# Reading an antibody interface on ArsC

The target, the bacterial protein ArsC, poses a problem of mixed chemistry. The site consists mostly of loops, where oily side chains lie among charged groups and exposed backbone. A binder has to cover the nonpolar patches without depriving nearby polar atoms of hydrogen-bond partners.

Target sequence: MNILFLCTGNSCRSQMAEGWAKKLKDESFHAYSAGVETHGLNERAVTVMKESGVDISDNKSKLVSDLPNDIEFDYVVTVCGNAKETCPFFPAKSKVVHVGFDDPPSQTKSMKNENEILDVYRRVRDEIKEFILTLPSALME

Starting antibody Fv: VH: QVQLQQSRAELARPGASVKMSCKASGYTFTDYIIQWVKQRPGQALEWIGYIRPSNGETKNNQKFKDKATLTADKSSSTAYMQLSSLTSDDSAVYYCARTGYLSAYWGQGTTLTVSS VL: DIVLTQSPAILSVTPGDSVSLSCRASQSVSTFLHWYQQRSHESPRLLITYASKRASGIPSRFSGNGSGTDFTLNINSVETEDFGMYFCQQGLILPLTFGGGTKLEIK

Here is the predicted structure of the unmutated complex.
Amino acid sequence: MNILFLCTGNSCRSQMAEGWAKKLKDESFHAYSAGVETHGLNERAVTVMKESGVDISDNKSKLVSDLPNDIEFDYVVTVCGNAKETCPFFPAKSKVVHVGFDDPPSQTKSMKNENEILDVYRRVRDEIKEFILTLPSALME
Amino acid sequence: QVQLQQSRAELARPGASVKMSCKASGYTFTDYIIQWVKQRPGQALEWIGYIRPSNGETKNNQKFKDKATLTADKSSSTAYMQLSSLTSDDSAVYYCARTGYLSAYWGQGTTLTVSS
Amino acid sequence: DIVLTQSPAILSVTPGDSVSLSCRASQSVSTFLHWYQQRSHESPRLLITYASKRASGIPSRFSGNGSGTDFTLNINSVETEDFGMYFCQQGLILPLTFGGGTKLEIK
Repeated sequence: MNILFLCTGNSCRSQMAEGWAKKLKDESFHAYSAGVETHGLNERAVTVMKESGVDISDNKSKLVSDLPNDIEFDYVVTVCGNAKETCPFFPAKSKVVHVGFDDPPSQTKSMKNENEILDVYRRVRDEIKEFILTLPSALME
Repeated sequence: QVQLQQSRAELARPGASVKMSCKASGYTFTDYIIQWVKQRPGQALEWIGYIRPSNGETKNNQKFKDKATLTADKSSSTAYMQLSSLTSDDSAVYYCARTGYLSAYWGQGTTLTVSS
Repeated sequence: DIVLTQSPAILSVTPGDSVSLSCRASQSVSTFLHWYQQRSHESPRLLITYASKRASGIPSRFSGNGSGTDFTLNINSVETEDFGMYFCQQGLILPLTFGGGTKLEIK
């Protein structure tokens, strides 16, 4: 099963989703992530994922055009959450599912306390974990 | 081998409705969306919308929301487009296409002529 | 709606020439830009997807590049079967939209 997690920048939320899927699902579940833009891997996302035992530090921020040419995606999950984000159209094989999550960078841009900032990242990390635990059944109907 | 076989050319009068078909073969019909596209002679392609046969979901270009109705019949692996309240502006070739991540397959087109 | 502007409208060449066709978007479409060929009296045929990926069965003389708003389709050493219309299409934001086309014709 090939699943794509798709968001605007592929720096935070979709990287967390890919990381959780690789940790929590068996090897028959192949997780990928990409974005409409590349903003580089978010270091706070790396930090909070590592706190949960998931190391995404070697991941790269990717465009859809950077994805493999030799696979089809059975499911696409768009994780764009706010009204200002444009969720991209993607012609998936079976189903495109929209599951919106808060965008930690935009939610924290005016915050100064690092521990408070990381708490926003931790909340979204954990919400994404709970979603990943519902797969694949949440995608099937 | 993936094929999309479209219905024969249609001749219709203004104000009538027509329903075109797009029969799919060579793949699992419910695995992919079917898109519909309009092409008037000498003009650009216009996207009408798509249908997802697995659950009946449609997305329509706002320009065609009151003009085109998209449906699918899973048992016959056939997508349909009904065009209503026909005018001469609806005279065109209409294509169905199956699109995916790295592929697209197009039907041969159905020509609609609307004349009084 | 995203407007795609193709240039030139007509490109007259001799077989063996190498050519570049341009597509410009009214706003960024990232790499969600696809190229189609339409020969006379035929359905469109996908050539290039996501700006630079050749579709299955497409000869290597076709290539694409670009991102954001400016995109190019290259045809290296045009063959007689290549004459016809070429359209770009953006696949990022609904409604999907197509460019007006470039006609590639024999000189």

All structures here are computed, and each change in binding is a model's judgement of the interface, not a measurement. Residues marked heavy or light belong to the antibody, numbered sequentially along each chain. Each design is built on and compared with the working design, the best one so far.

## The loops around target F89 and S94

Characterise the predicted effect of heavy S54->N on binding.

Prediction: Neutral; binding is essentially unaltered. Both serine and asparagine at this CDR-H2 position only graze target S94, which suggests that little depends on it. Heavy Y32 loses a backbone hydrogen bond to target K93 at no evident cost. The starting antibody remains the working design.

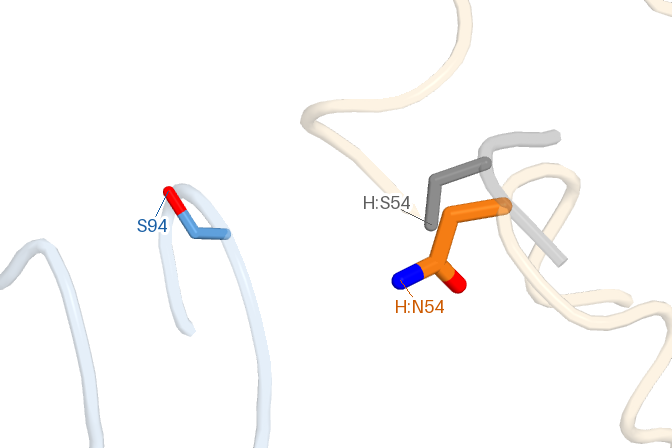
Heavy S54->N beside target S94, with the old side chain gray, the new one orange and target residues blue. Dashes in these pictures mark polar contacts in a single prediction; the text follows the consensus of the predictions, so the two can differ.

How should a design with heavy A104->T and light I93->T rank against the working design?

Prediction: Above it. Heavy 104 makes no lasting contact either way, and light 93, in CDR-L3, gives up its packing against target T86. Meanwhile, heavy I33 and T99 settle against target P91. The gain may come from a shift in how the loops sit, but neither edit can be credited alone. Both are carried forward.

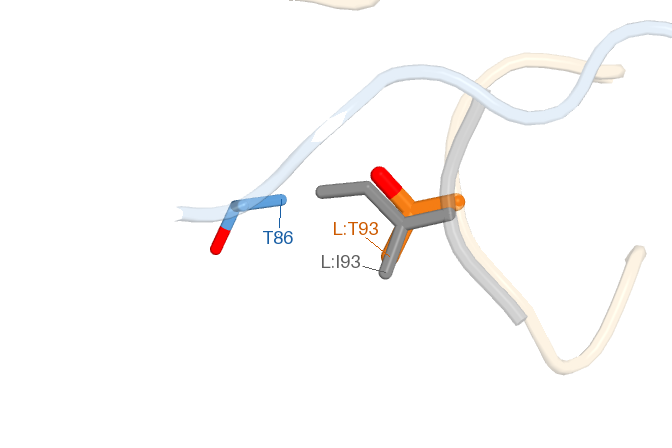
Light I93->T beside target T86.

What is the likely effect of heavy T104->E with light F32->Y?

Prediction: Likely a large loss in binding, with no reliable placement of the antibody. Light F32, in CDR-L1, had rested against target V36, V64 and P88, a nonpolar patch that may not accept a hydroxyl. Heavy 104 had no stable contact, but its new charge could also contribute.

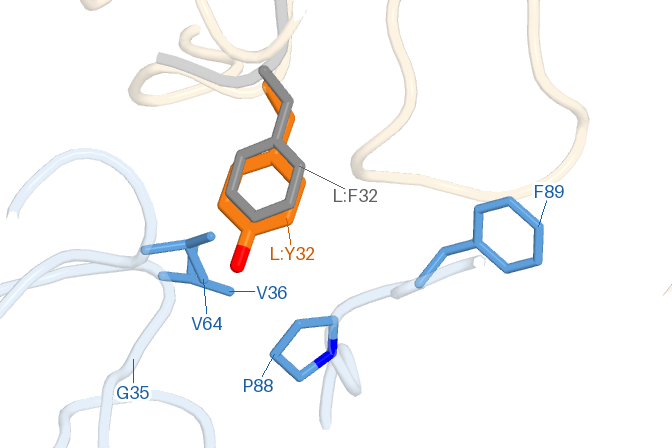
Light F32->Y among target V36, V64 and P88.

Should heavy Y50->F with light L96->I be avoided?

Prediction: Yes, modelled binding drops. Both positions press on target F89 before and after, while heavy Y101 loses its hydrogen bond to the backbone of target P68. Even conservative edits may disturb the fit around an aromatic ring, though this design cannot say which one is responsible.

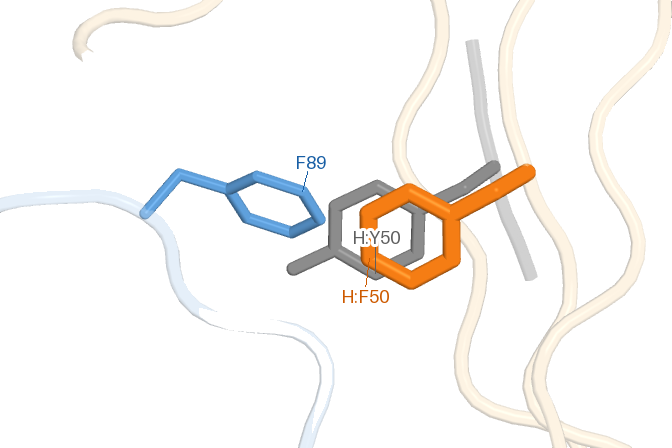
Heavy Y50->F beside target F89.

## Light CDR1 and the heavy-chain loops

Does light S30->G strengthen predicted binding?

Prediction: Yes, it does. Serine lay against target V36 and hydrogen-bonded to its backbone, whereas glycine hardly reaches it. Light T31 lets go of target S65, light K53 loses packing on target N69, and heavy Y32 gains contact with target E72. With more lost than gained, the contacts do not explain the improvement. The edit joins the working design.

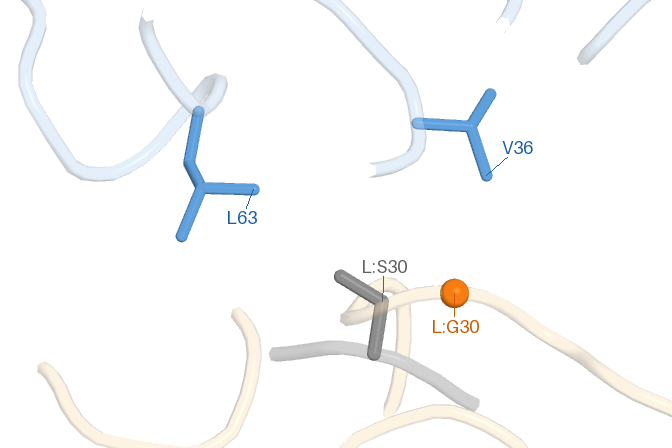
Light S30->G near target V36 and L63.

In your view, does heavy R52->N push predicted affinity up or down?

Prediction: Down. The CDR-H2 arginine hydrogen-bonds to the backbone of target A92 and lies along S94; the shorter asparagine holds neither. Heavy D31 loses its salt bridge to target K93, and heavy Y32 and Y101 lose contacts with target E72. New contacts with target K93 and S94 do not compensate, so arginine's reach seems to help position this side of the interface.

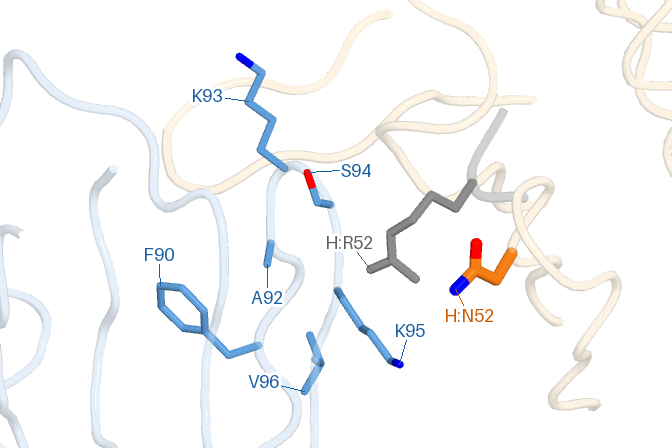
Heavy R52->N near target A92, K93 and S94.

Characterise the predicted effect of light G30->W.

Prediction: Neutral; binding hardly changes. Tryptophan covers target V36 and E37, which glycine largely left free, but light L92 loses its contact with V36. There is apparently room for bulk here, with no net reward. Glycine stays.

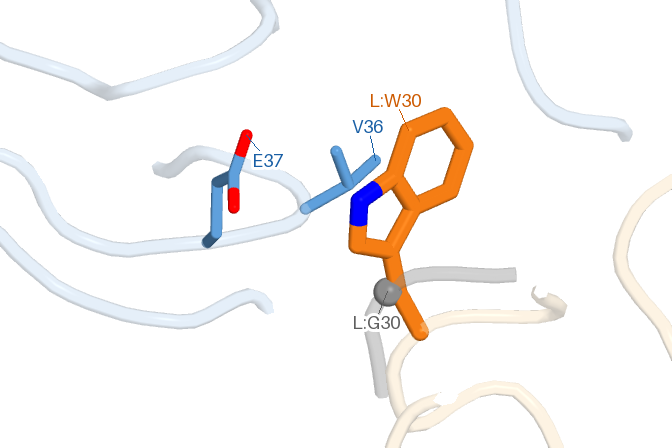
Light G30->W beside target V36 and E37.

Where should heavy Y101->G rank relative to the working design?

Prediction: Far below it. This CDR-H3 tyrosine packs against target V64, F73 and F90, hydrogen-bonds to the backbone of V64 and L67, and bonds to E72 through its own backbone. Glycine only brushes target F90 and P91, and the salt bridge from heavy D31 also goes. Tyrosine probably suits the site by pairing a ring for the nonpolar residues with a hydroxyl for exposed backbone.

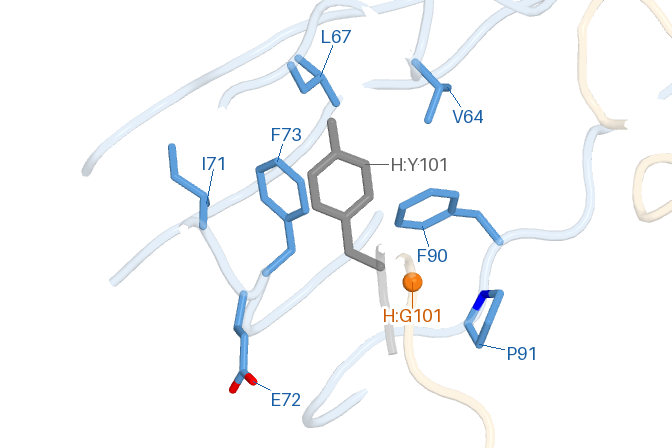
Heavy Y101->G among target V64, L67, E72, F73 and F90.

What is the likely effect of heavy D31->Y with light F32->L?

Prediction: Likely a large loss in binding. Heavy 31, in CDR-H1, still touches target K93 but can no longer pair with its charge. Leucine at light 32 keeps target V36 and loses V64 and P88, suggesting that being nonpolar is not enough without the ring's breadth. Either loss could account for the result.

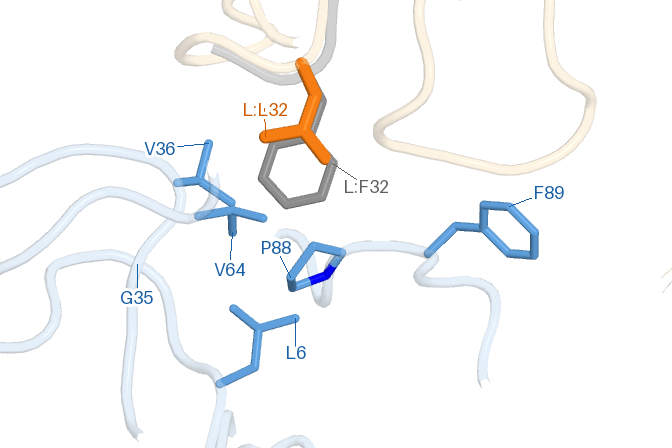
Light F32->L among target V36, V64 and P88.

Should heavy Y101->L with light G91->Y be avoided?

Prediction: Yes, modelled binding drops sharply, and no dependable complex emerges. Leucine lacks the ring and hydroxyl that heavy Y101 used. Light 91, a CDR-L3 glycine just short of target F89, may also have no room for tyrosine, but its share of the loss is unknown.

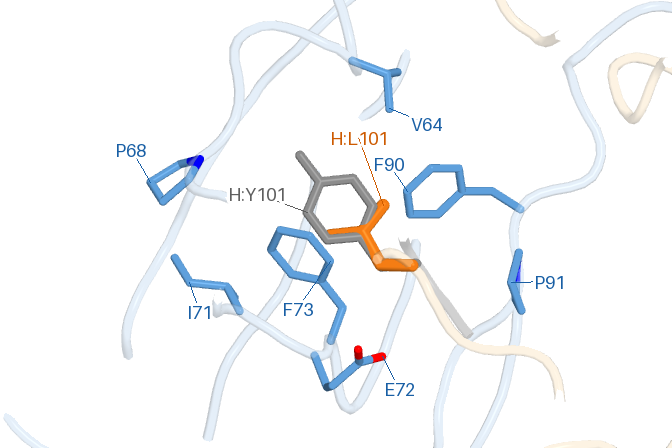
Heavy Y101->L among target V64, F73 and F90.

## Target V36 and the P88 to S94 loop

Does heavy R52->N with light F32->Y strengthen predicted binding?

Prediction: No, binding gets much weaker. Asparagine hydrogen-bonds to the backbone of target S94 instead of A92, and heavy D31 loses its hold on target K93. Light Y32 keeps the phenylalanine's contacts with target V36, V64 and P88. Since heavy R52->N alone costs less, the added hydroxyl appears harmful, perhaps because it is buried without a partner.

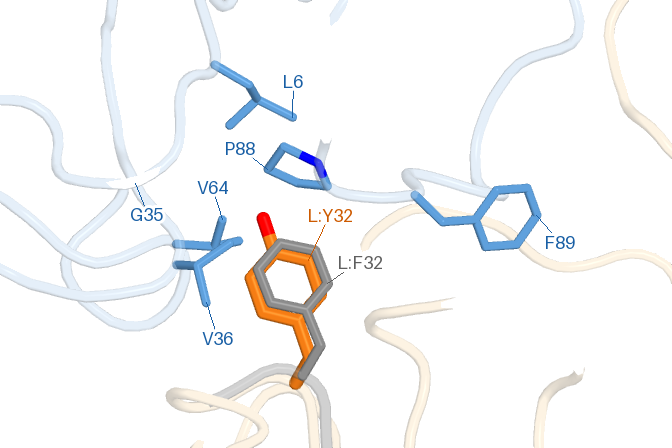
Light F32->Y among target V36, V64, P88 and F89.

Would you expect heavy Y50->P with light L96->W to push affinity up or down?

Prediction: Down. Both positions still meet target F89, and heavy K59 joins them, but light L92 loses its backbone hydrogen bond to that residue. Reshaping the pocket may displace F89 enough to break the bond, and either edit could do so.

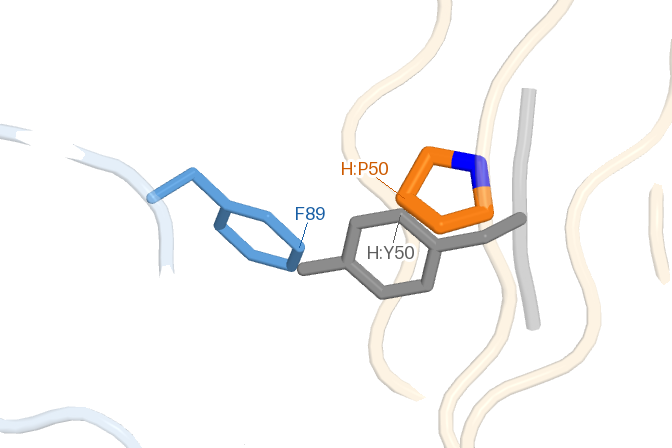
Heavy Y50->P beside target F89.

Characterise the predicted effect of light F32->R.

Prediction: Strongly unfavourable; binding suffers and the antibody has no trustworthy pose. This edit stands alone, so light 32 clearly matters in the model. A charged side chain is presumably a poor substitute for a ring against target V36, V64 and P88.

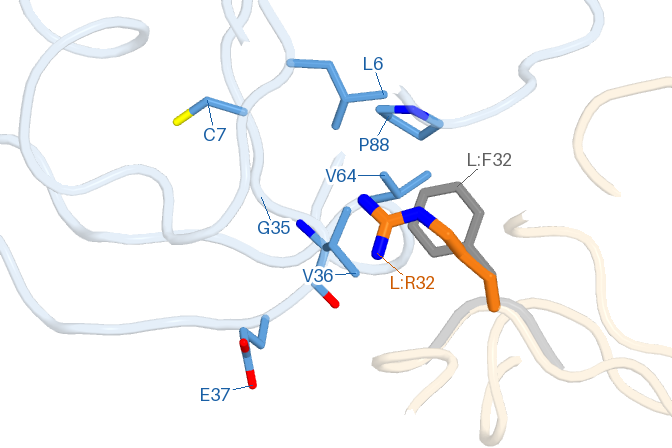
Light F32->R, overlaid on the working design's pose, among target V36, V64 and P88.

How should heavy Y50->F with light G30->R rank against the working design?

Prediction: About level with it. Heavy F50 keeps the contact with target F89, while light R30 reaches target V36 and forms a salt bridge with E37. Unless the edits offset each other, the heavy 50 hydroxyl is dispensable, which would point to light L96->I in the earlier loss. Neither edit is kept.

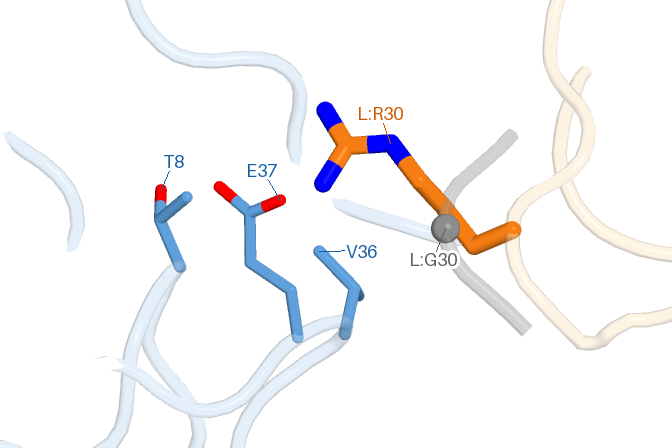
Light G30->R beside target V36 and E37.

What is the likely effect of light G30->S with light T31->I?

Prediction: Likely no real change in binding. Serine regains its packing and backbone hydrogen bond at target V36, and isoleucine adds target S65 to the L63 contact that threonine made. Since serine earlier fared worse than glycine, isoleucine may be compensating, but it is not tested alone. The working design stands.

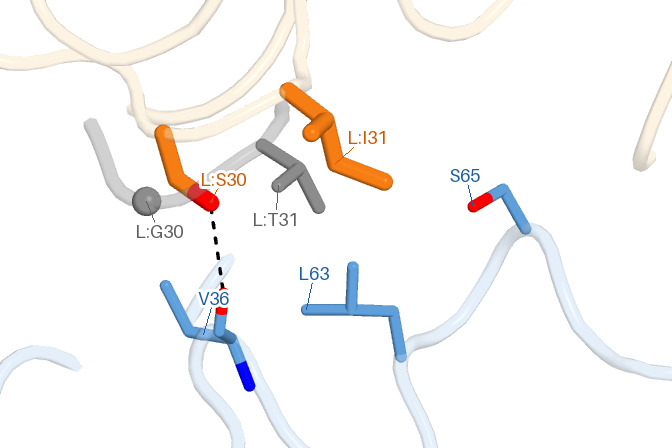
Light G30->S and light T31->I near target V36, L63 and S65.

Should heavy R52->F be avoided?

Prediction: Yes, modelled binding drops steeply. Phenylalanine spreads over target S94, K95 and V96 but cannot make arginine's hydrogen bond to the A92 backbone. Together with the asparagine results, this suggests that the position needs both length and a hydrogen-bond donor.

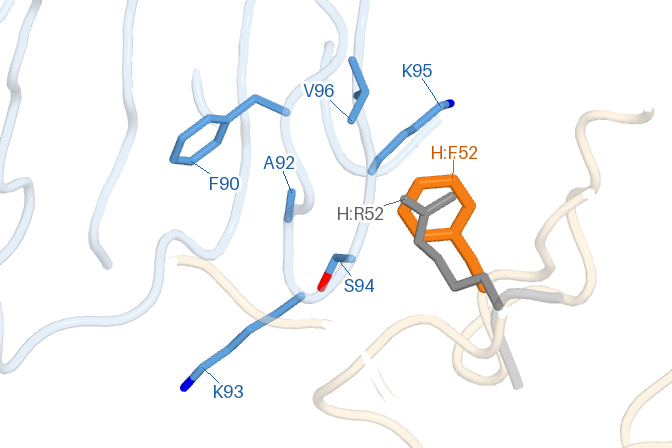
Heavy R52->F near target A92, S94, K95 and V96.

Does heavy G100->T strengthen predicted binding?

Prediction: No, binding gets weaker. Like glycine, threonine only skims target E72 and P91. However, neighbouring heavy Y101 loses its hydrogen bonds to target L67 and E72, and heavy Y32 slips off E72. Glycine probably permits the CDR-H3 shape that seats the tyrosine.

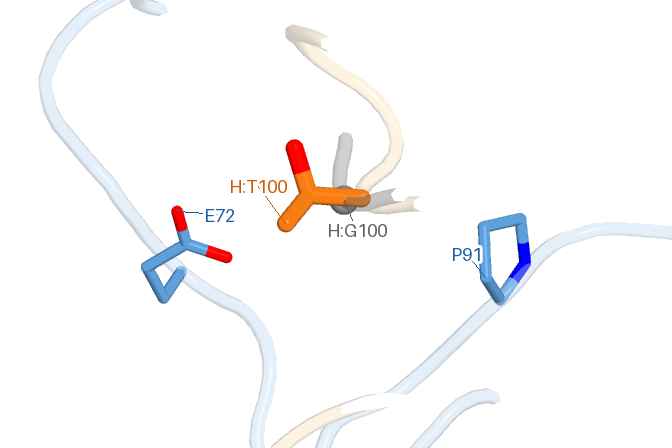
Heavy G100->T near target E72 and P91.

## What the ArsC surface asks for

The best design carries heavy A104->T, light I93->T and light S30->G. Its predicted binding is far better than that of the starting antibody, although the modelled interface is only moderately confident.

Final design: VH: QVQLQQSRAELARPGASVKMSCKASGYTFTDYIIQWVKQRPGQALEWIGYIRPSNGETKNNQKFKDKATLTADKSSSTAYMQLSSLTSDDSAVYYCARTGYLSTYWGQGTTLTVSS VL: DIVLTQSPAILSVTPGDSVSLSCRASQSVGTFLHWYQQRSHESPRLLITYASKRASGIPSRFSGNGSGTDFTLNINSVETEDFGMYFCQQGLTLPLTFGGGTKLEIK

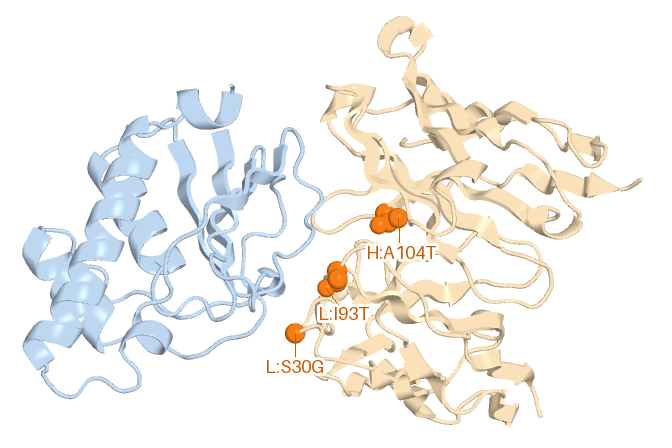
The final complex, with the target pale blue, the binder pale orange and side chains that differ from the start as orange spheres.

The predictions favor two aromatic anchors: phenylalanine at light 32 against target V36, V64 and P88, and tyrosine at heavy 101 against target V64, F73 and F90, with glycine at heavy 100 beside it. They favor arginine at heavy 52 for the target A92 backbone and, less certainly, aspartate at heavy 31 for target K93. Around target F89, they support keeping an aromatic at heavy 50, leucine at light 96 and the backbone hydrogen bond from light L92.

Heavy 54 and light 30 appear more tolerant, though extra contacts at light 30 bring no predicted gain over glycine. The edits to avoid are those that put polarity or charge at light 32, remove the ring at heavy 101, add bulk at heavy 100, or give up the long hydrogen-bond donor at heavy 52.